# A nanobody against a putative zinc-finger protein

The nanobody covers a largely helical surface on a putative zinc-finger domain-containing protein from Chitinibacteraceae. Tryptophan, histidine, proline and leucine side chains form one part of this surface, and a run of arginines forms another.

Target sequence: MANCKTVSKLLSDALDRPLSPNEWLAVHAHLPLCAGCRNFRQQLRVLRQAGHRLRDGDLPDDPPAAD

Starting nanobody: QVQLQESGGGLVQAGGSLTLSCAVSGLTISDYINGWFRQAPGKEREFVAAISDERGSTYYTDSVKGRFTISRDNAKNTVFLQMNSLKPEDTAVYYCAAWSEDILDSNDPDYDAVYWGQGTQVTVSS

Predicted starting complex, target first:
């Protein structure tokens, strides 16, 4: 099974591309076992949301759109 | 309150079979990945098998592929692990788990939660 370094890279790659079935498995087989990788995933999700707001023309200090 | 409760463990001779069950309350299993992990004495907990409705697929670690089958009954909100051709190296405490199917895209407040059962002992004698 994949280690934290491999899973962290795959999580980062998921910002820009879909994961293959084997990559998806490597991530999901690891995430329940590692809070650090789950925390990293949350940080990446926040970064993606900030990036979408900037690309869509949102001001950086605006409140987020209604969820 | 979310609860996962494993059952079906026990002592079995090598080559034998067991079926593990995981009864789930407090969440709907079809909304999550459901999986089995195991921890042998002196080893770290490791992935065994998972099932996902979003992908419609089952996944297995290499050492159990072809011998173990994960399934679930959504009406009974229960996950199963059929273990065949058991080997002494399969001896472990087996845990069921439920977690989010999403990699990055979720607004679910439980996105980072992993729900675990208490474990059931499987002992395979040589």
């Amino acid at each position: 099974m994949a280690n934290c370094k491999t899973v962290s890279k795959l999580l980062s790659d998921a910002l820009d591309r879909p994961l293959s079935p084997n990559e998806w498995l490597a991530v999901h087989a690891h995430l329940p076992l590692c809070a650090g990788c789950r925390n990293f995933r949350q940080q990446l999700r926040v970064l993606r949301q900030a990036g979408h707001r900037l690309r869509d023309g949102d001001l950086p200090d605006d409140p987020p759109a209604a969820d | 309150q979310v609860q996962l409760q494993e059952s079906g463990g026990g002592l079995v001779q090598a080559g034998g079979s067991l079926t593990l069950s995981c009864a789930v309350s407090g969440l709907t299993i079809s909304d999550y990945i459901n999986g089995w992990f195991r921890q042998a004495p002196g080893k770290e907990r490791e992935f065994v098998a998972a099932i996902s409705d979003e992908r419609g697929s089952t996944y297995y670690t290499d050492s159990v592929k072809g011998r173990f089958t994960i399934s679930r009954d959504n009406a009974k909100n229960t996950v199963f692990l059929q273990m065949n051709s058991l080997k002494p190296e399969d001896t472990a405490v087996y845990y069921c788990a439920a977690w989010s199917e999403d990699i990055l895209d979720s607004n679910d407040p439980d996105y980072d939660a992993v729900y675990w059962g208490q474990g059931t002992q499987v002992t395979v004698s040589s």

Every structure and binding effect here is computed rather than measured. Residues are numbered sequentially along each chain, without an antibody numbering scheme. Each round makes swaps in the binder and is compared with the running best, initially the starting nanobody.

## Round 1: I33→Y

What does I33→Y do in CDR1? It is predicted to impair binding severely. Isoleucine rests against target W24 and H28, whereas tyrosine keeps only H28, and binder Y59 also loses W24. The larger ring probably fits this spot poorly.

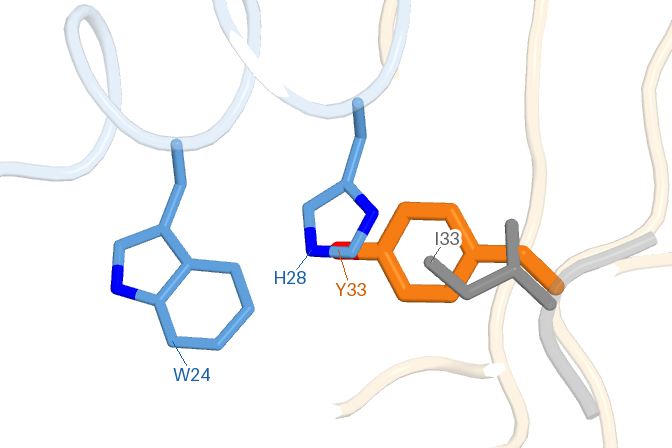
I33→Y beside target W24 and H28, with the old side chain gray, the new one orange and target residues blue. Throughout, dashed lines are the polar contacts of just the one model drawn; the text goes by what most predictions agree on, which may be fewer bonds.

## Round 2: V114→W

How does V114→W fare in CDR3? It is far inferior by the score. Tryptophan keeps valine's contacts with target P32 and R38 and adds L31, but binder Y111 stops leaning on target R41. The extra bulk may disturb the neighboring part of the loop.

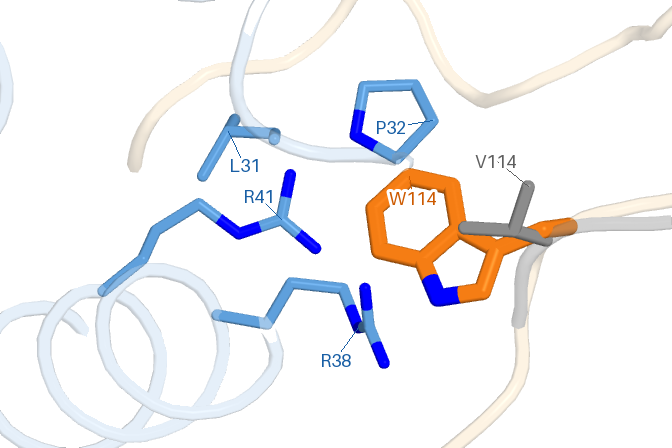
V114→W with target L31, P32, R38 and R41.

## Round 3: I33→Q

What about the polar swap I33→Q? It is expected to reduce affinity sharply. Like tyrosine, glutamine retains target H28, while both it and binder Y59 lack contact with target W24. The shared pattern suggests that isoleucine's compact, nonpolar shape matters.

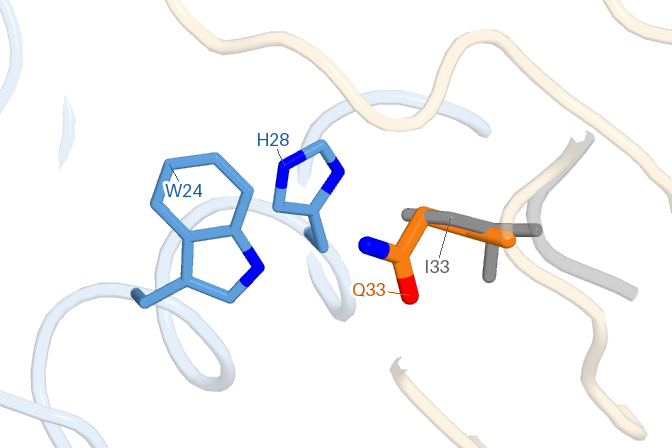
I33→Q with target W24 and H28.

## Round 4: W99→N

What follows from W99→N in CDR3? The swap is predicted to be damaging. Tryptophan hydrogen-bonds to target H28 and covers H28 and P32, which the shorter asparagine only grazes. A new backbone hydrogen bond from binder E101 to target W24 apparently cannot compensate.

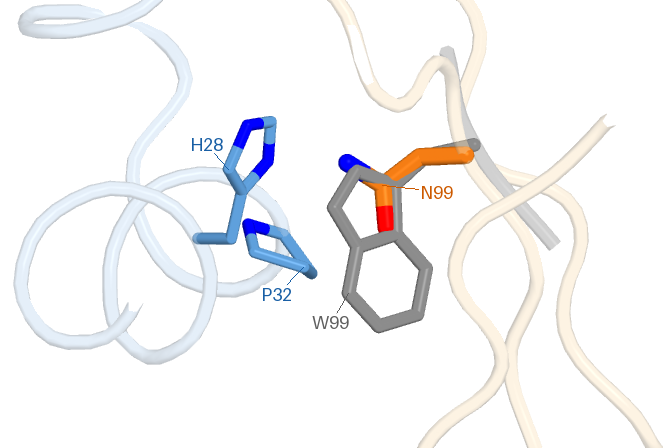
W99→N with target H28 and P32.

## Round 5: Y59→L + W99→H + L104→Q + Y111→D

How do these CDR2 and CDR3 swaps combine? They are predicted to impair binding greatly. L59 keeps target L25 but loses W24, and H99 gains target L31 but lacks the hydrogen bond to H28. Q104 trades leucine's contacts with target A14, L15, L44 and R48 for a hydrogen bond to the A14 backbone. D111 scarcely reaches target R41 and R45. Lost nonpolar contact is a plausible cause, though no swap can be singled out.

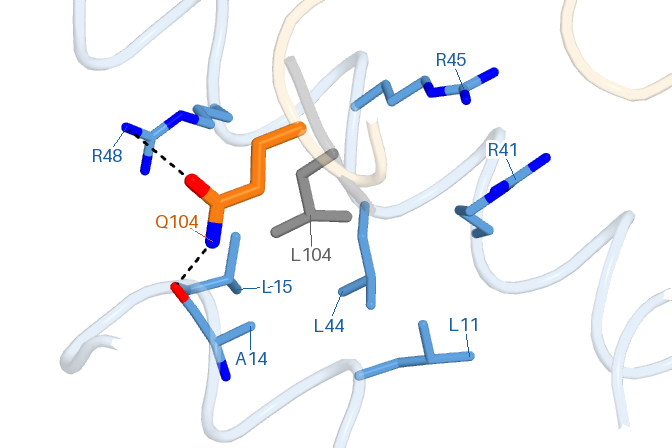
L104→Q with target residues including A14, L15, L44 and R48.

## Round 6: E101→A

Does E101→A in CDR3 matter? It is predicted to be tolerated, with essentially no change, and is not carried forward. The hydrogen bond to target H28 comes from the backbone, which alanine also supplies.

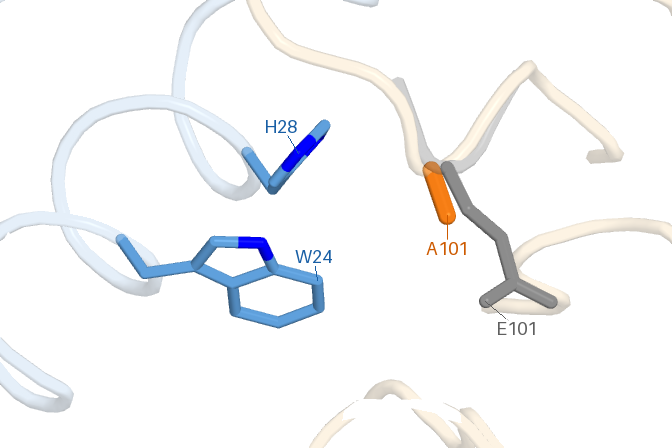
E101→A with target W24 and H28.

## Round 7: W99→H

What does W99→H do alone? It is expected to reduce affinity. Histidine preserves the hydrogen bond to target H28 and the contact with P32, but no longer lies against H28. Together with round 4, this suggests that tryptophan's broad ring contributes beyond its hydrogen bond.

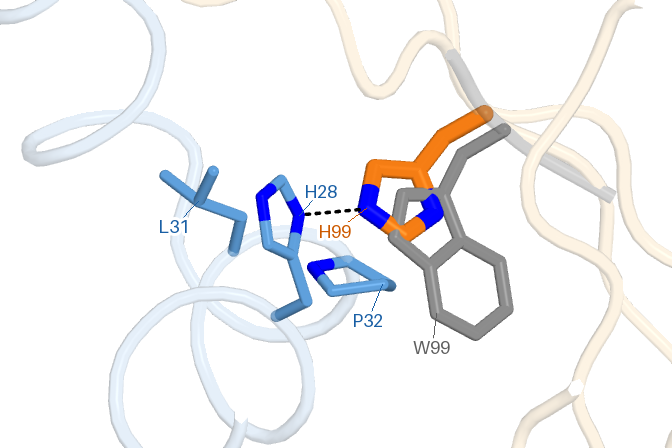
W99→H with target H28, L31 and P32.

## Round 8: I33→S + R55→Y + W99→V + Y111→W

What happens with these swaps across all three CDRs? The design is far inferior by the score. S33 loses target H28, while Y55 adds target P21 to W24. V99 gives up target P32 and the H28 hydrogen bond. W111 stays against target R41 and R45 but loses its backbone bond to R41. Binder Y59 also leaves target W24, so the possible causes are widely spread.

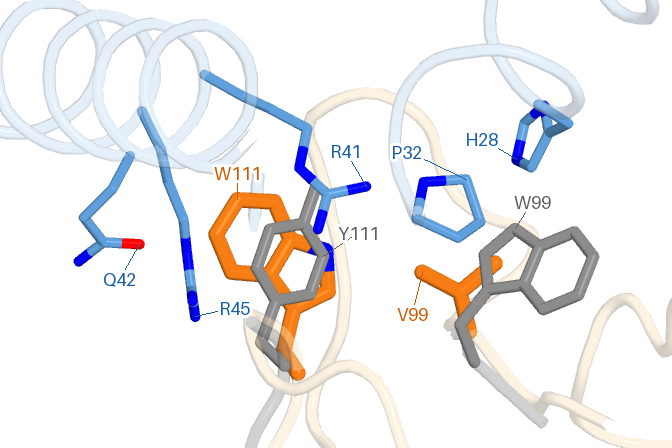
Y111→W + W99→V with target H28, P32, R41, Q42 and R45.

## Round 9: I33→P + R55→L + Y59→V + Y111→F

How does this nonpolar set fare? It is predicted to be highly damaging, and the binder shifts on the target. P33 loses target H28, L55 retains target W24, V59 exchanges target W24 for M1, and F111 moves from target R41 and R45 to R38. Binder W99 and E101 lose their hydrogen bonds to target H28, although binder D102 gains one. The rearrangement obscures each swap's share.

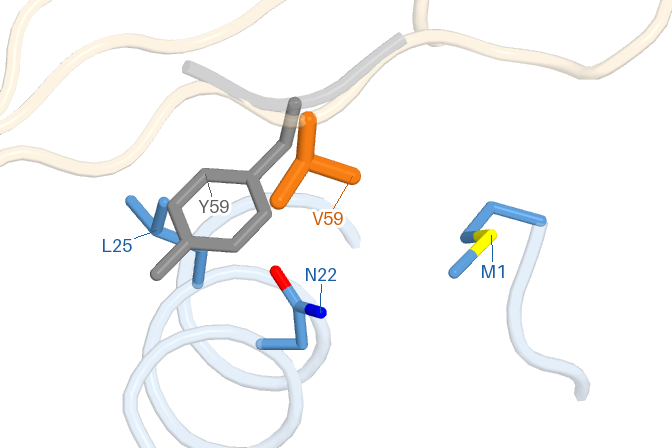
Y59→V with target M1, N22 and L25, the old binder overlaid on the new pose.

## Round 10: Y59→D + L104→F + Y111→L + V114→S

What comes of this mix of larger and smaller side chains? It is expected to reduce affinity greatly. F104 extends leucine's contacts to target R41 and R45. However, D59 loses target W24, L111 holds target R41 only through a backbone bond, and S114 merely brushes target P32 and R38. These losses may outweigh anything phenylalanine adds.

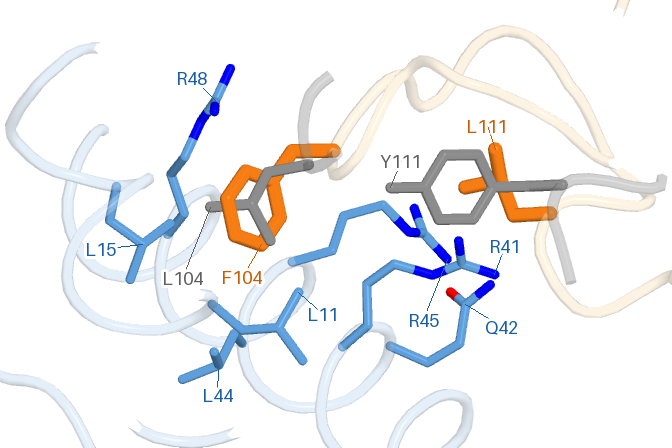
L104→F + Y111→L with target residues including L15, R41, R45 and R48.

## Round 11: Y59→W + L104→V + Y111→H + D112→F

Where do these swaps leave the design? It is inferior by the score. W59 preserves contact with target W24 and L25, but V104 reaches only target L15 and H111 finds no lasting partner. F112 replaces a salt bridge to target R41 with contact along R41 and Q42. A looser CDR3 fit could explain the decline.

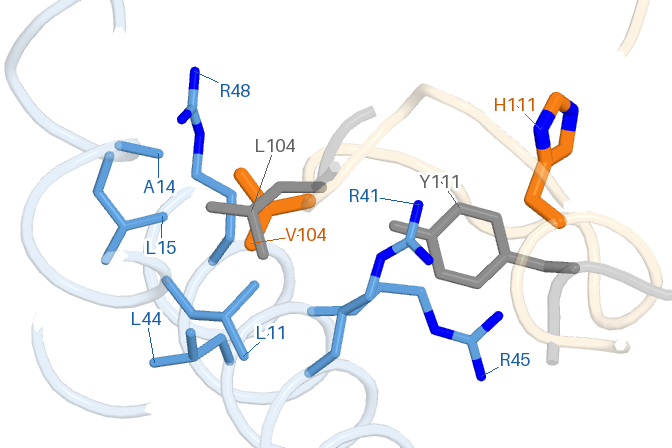
L104→V + Y111→H with target residues including A14, L15, R41 and R45.

## Round 12: I103→L

What does moving a side-chain branch, I103→L, do in CDR3? It is predicted to improve binding and becomes the running best. Isoleucine meets target L19, W24, V27 and H28, whereas leucine lies against L15 and R41. Binder A50 now touches target W24, and binder E101 hydrogen-bonds to W24 instead of H28. The backbone bond to target R41 passes from binder D102 to S100, and binder L104 loses target A14. Since the two side chains are isomers, shape probably drives this resettling.

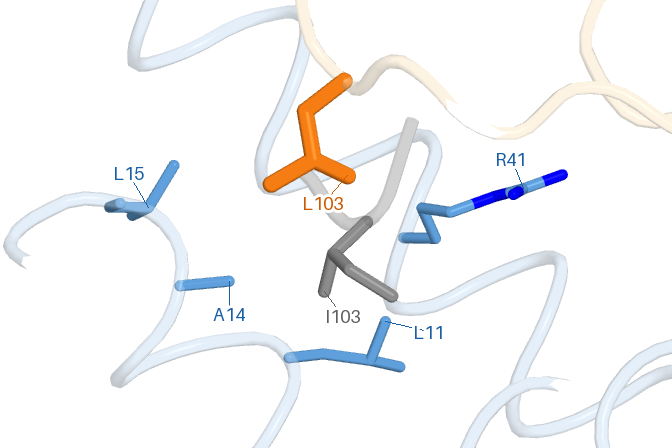
I103→L with target L11, A14, L15 and R41, the old binder overlaid on the new pose.

## Round 13: I29→V + S52→K + E101→P + L104→D

With L103 in place, what do these swaps do? Together they are expected to enhance affinity, and all join the running best. Position 29 in CDR1 still has no stable target contact, and K52 in CDR2 meets target W24 as serine does. P101 gives up target W24, while D104 leaves target R48 and only skims R45 and Q49.

The new bonds arise nearby. Binder D102 gains a hydrogen bond to target H28 and a salt bridge to R41, and binder D105 gains a backbone bond to target Q49. Proline may steady the loop and aspartate may suit the arginine-rich surroundings, but neither effect is isolated.

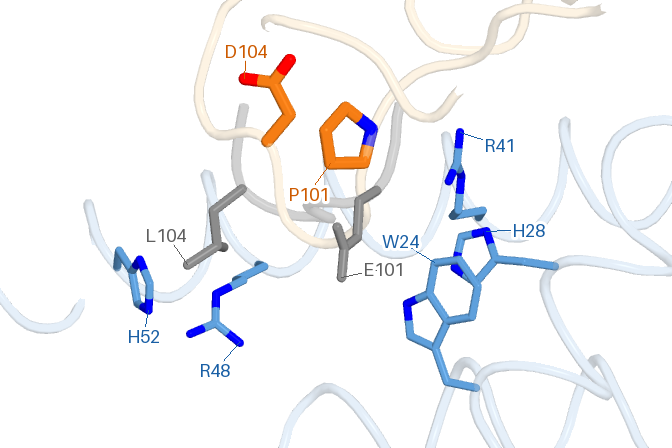
L104→D + E101→P with target W24, H28, R41, R48 and H52.

## Round 14: I33→A + D104→L + Y111→D + V114→I

What if leucine returns to position 104 alongside these other swaps? The combination is predicted to be very damaging. L104 reaches target A14, L15, L44 and R48, and I114 keeps target P32 and R38. But A33 loses target W24 and H28, and D111 replaces tyrosine's contacts along target R41, Q42 and R45 with just a backbone bond to R41. Shrinking positions 33 and 111 is a plausible, unproven cause.

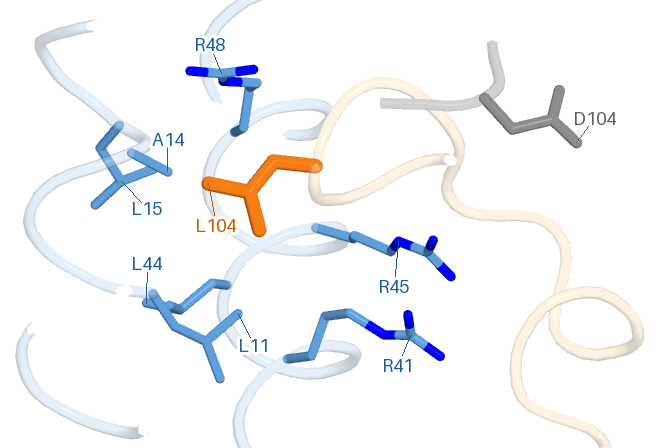
D104→L with target residues including A14, L15, L44 and R48, the old binder overlaid on the new pose.

## Round 15: K52→F

How does K52→F fare in CDR2? It is predicted to impair binding strongly. Phenylalanine keeps target W24 and adds L25, yet binder A50 loses W24, and binder Y59 loses target P21 and W24. The ring may crowd its neighbors off this patch.

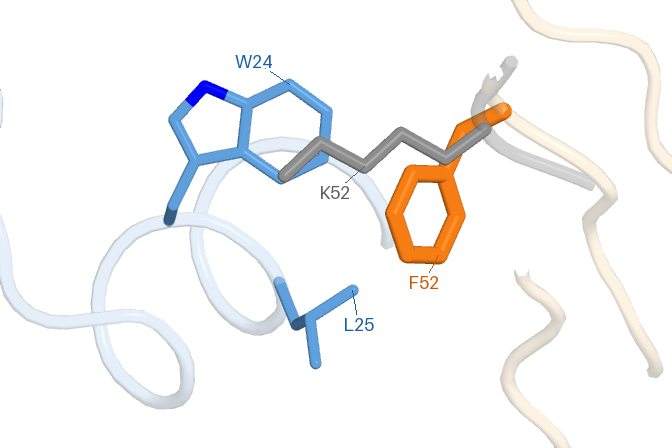
K52→F with target W24 and L25, the old binder overlaid on the new pose.

## Round 16: A113→L

Does A113→L in CDR3 make a difference? It is about level by the score and is not kept. Neither side chain makes lasting contact with the target, which probably explains the indifference.

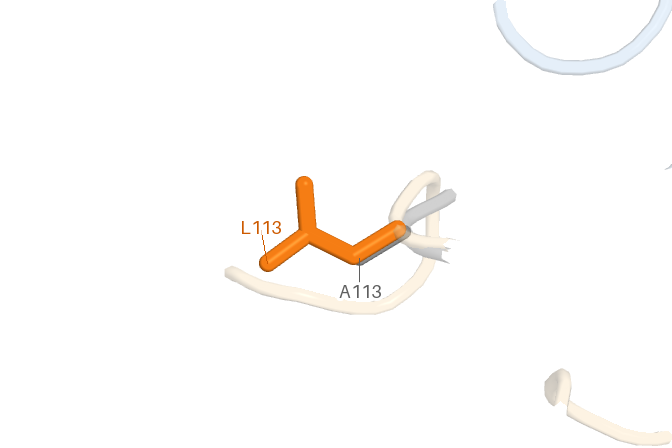
A113→L, with no target residue near enough to draw.

## I29→V + S52→K + E101→P + I103→L + L104→D

The overall best combines the swaps of rounds 12 and 13. It is far superior to the start by the score, and its interface is predicted with confidence.

Final sequence: QVQLQESGGGLVQAGGSLTLSCAVSGLTVSDYINGWFRQAPGKEREFVAAIKDERGSTYYTDSVKGRFTISRDNAKNTVFLQMNSLKPEDTAVYYCAAWSPDLDDSNDPDYDAVYWGQGTQVTVSS

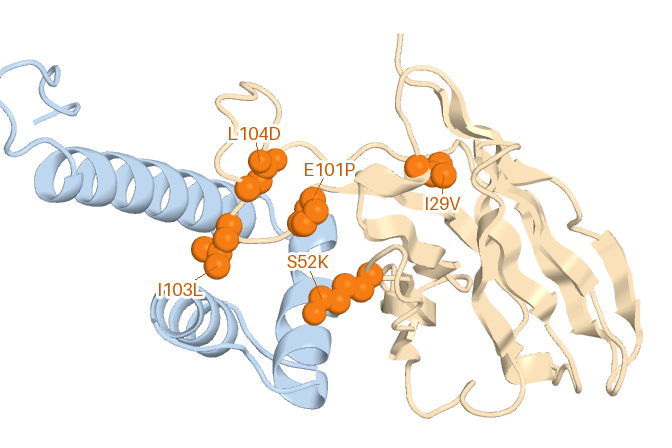
The final complex, with the target pale blue, the binder pale orange and side chains that differ from the start as orange spheres.

## What this target wants

Around target W24 and H28, the predictions favor a branched, nonpolar I33 and a broad, aromatic W99 on the binder, with A50, K52 and Y59 also enclosing W24. Binder V114 and framework F37 and W116 cover target P32.

Along the target's arginine-rich helix, they favor leucine at binder position 103 and a CDR3 arrangement that lets acidic D102 link target H28 and R41. Binder Y111 lies along this helix, and every design replacing it fares worse, although always with other swaps present.

The predictions argue against tyrosine or glutamine at binder position 33, smaller residues at 99, and bulky rings at 52 or 114. A side chain that gains contacts of its own can still cost its neighbors theirs.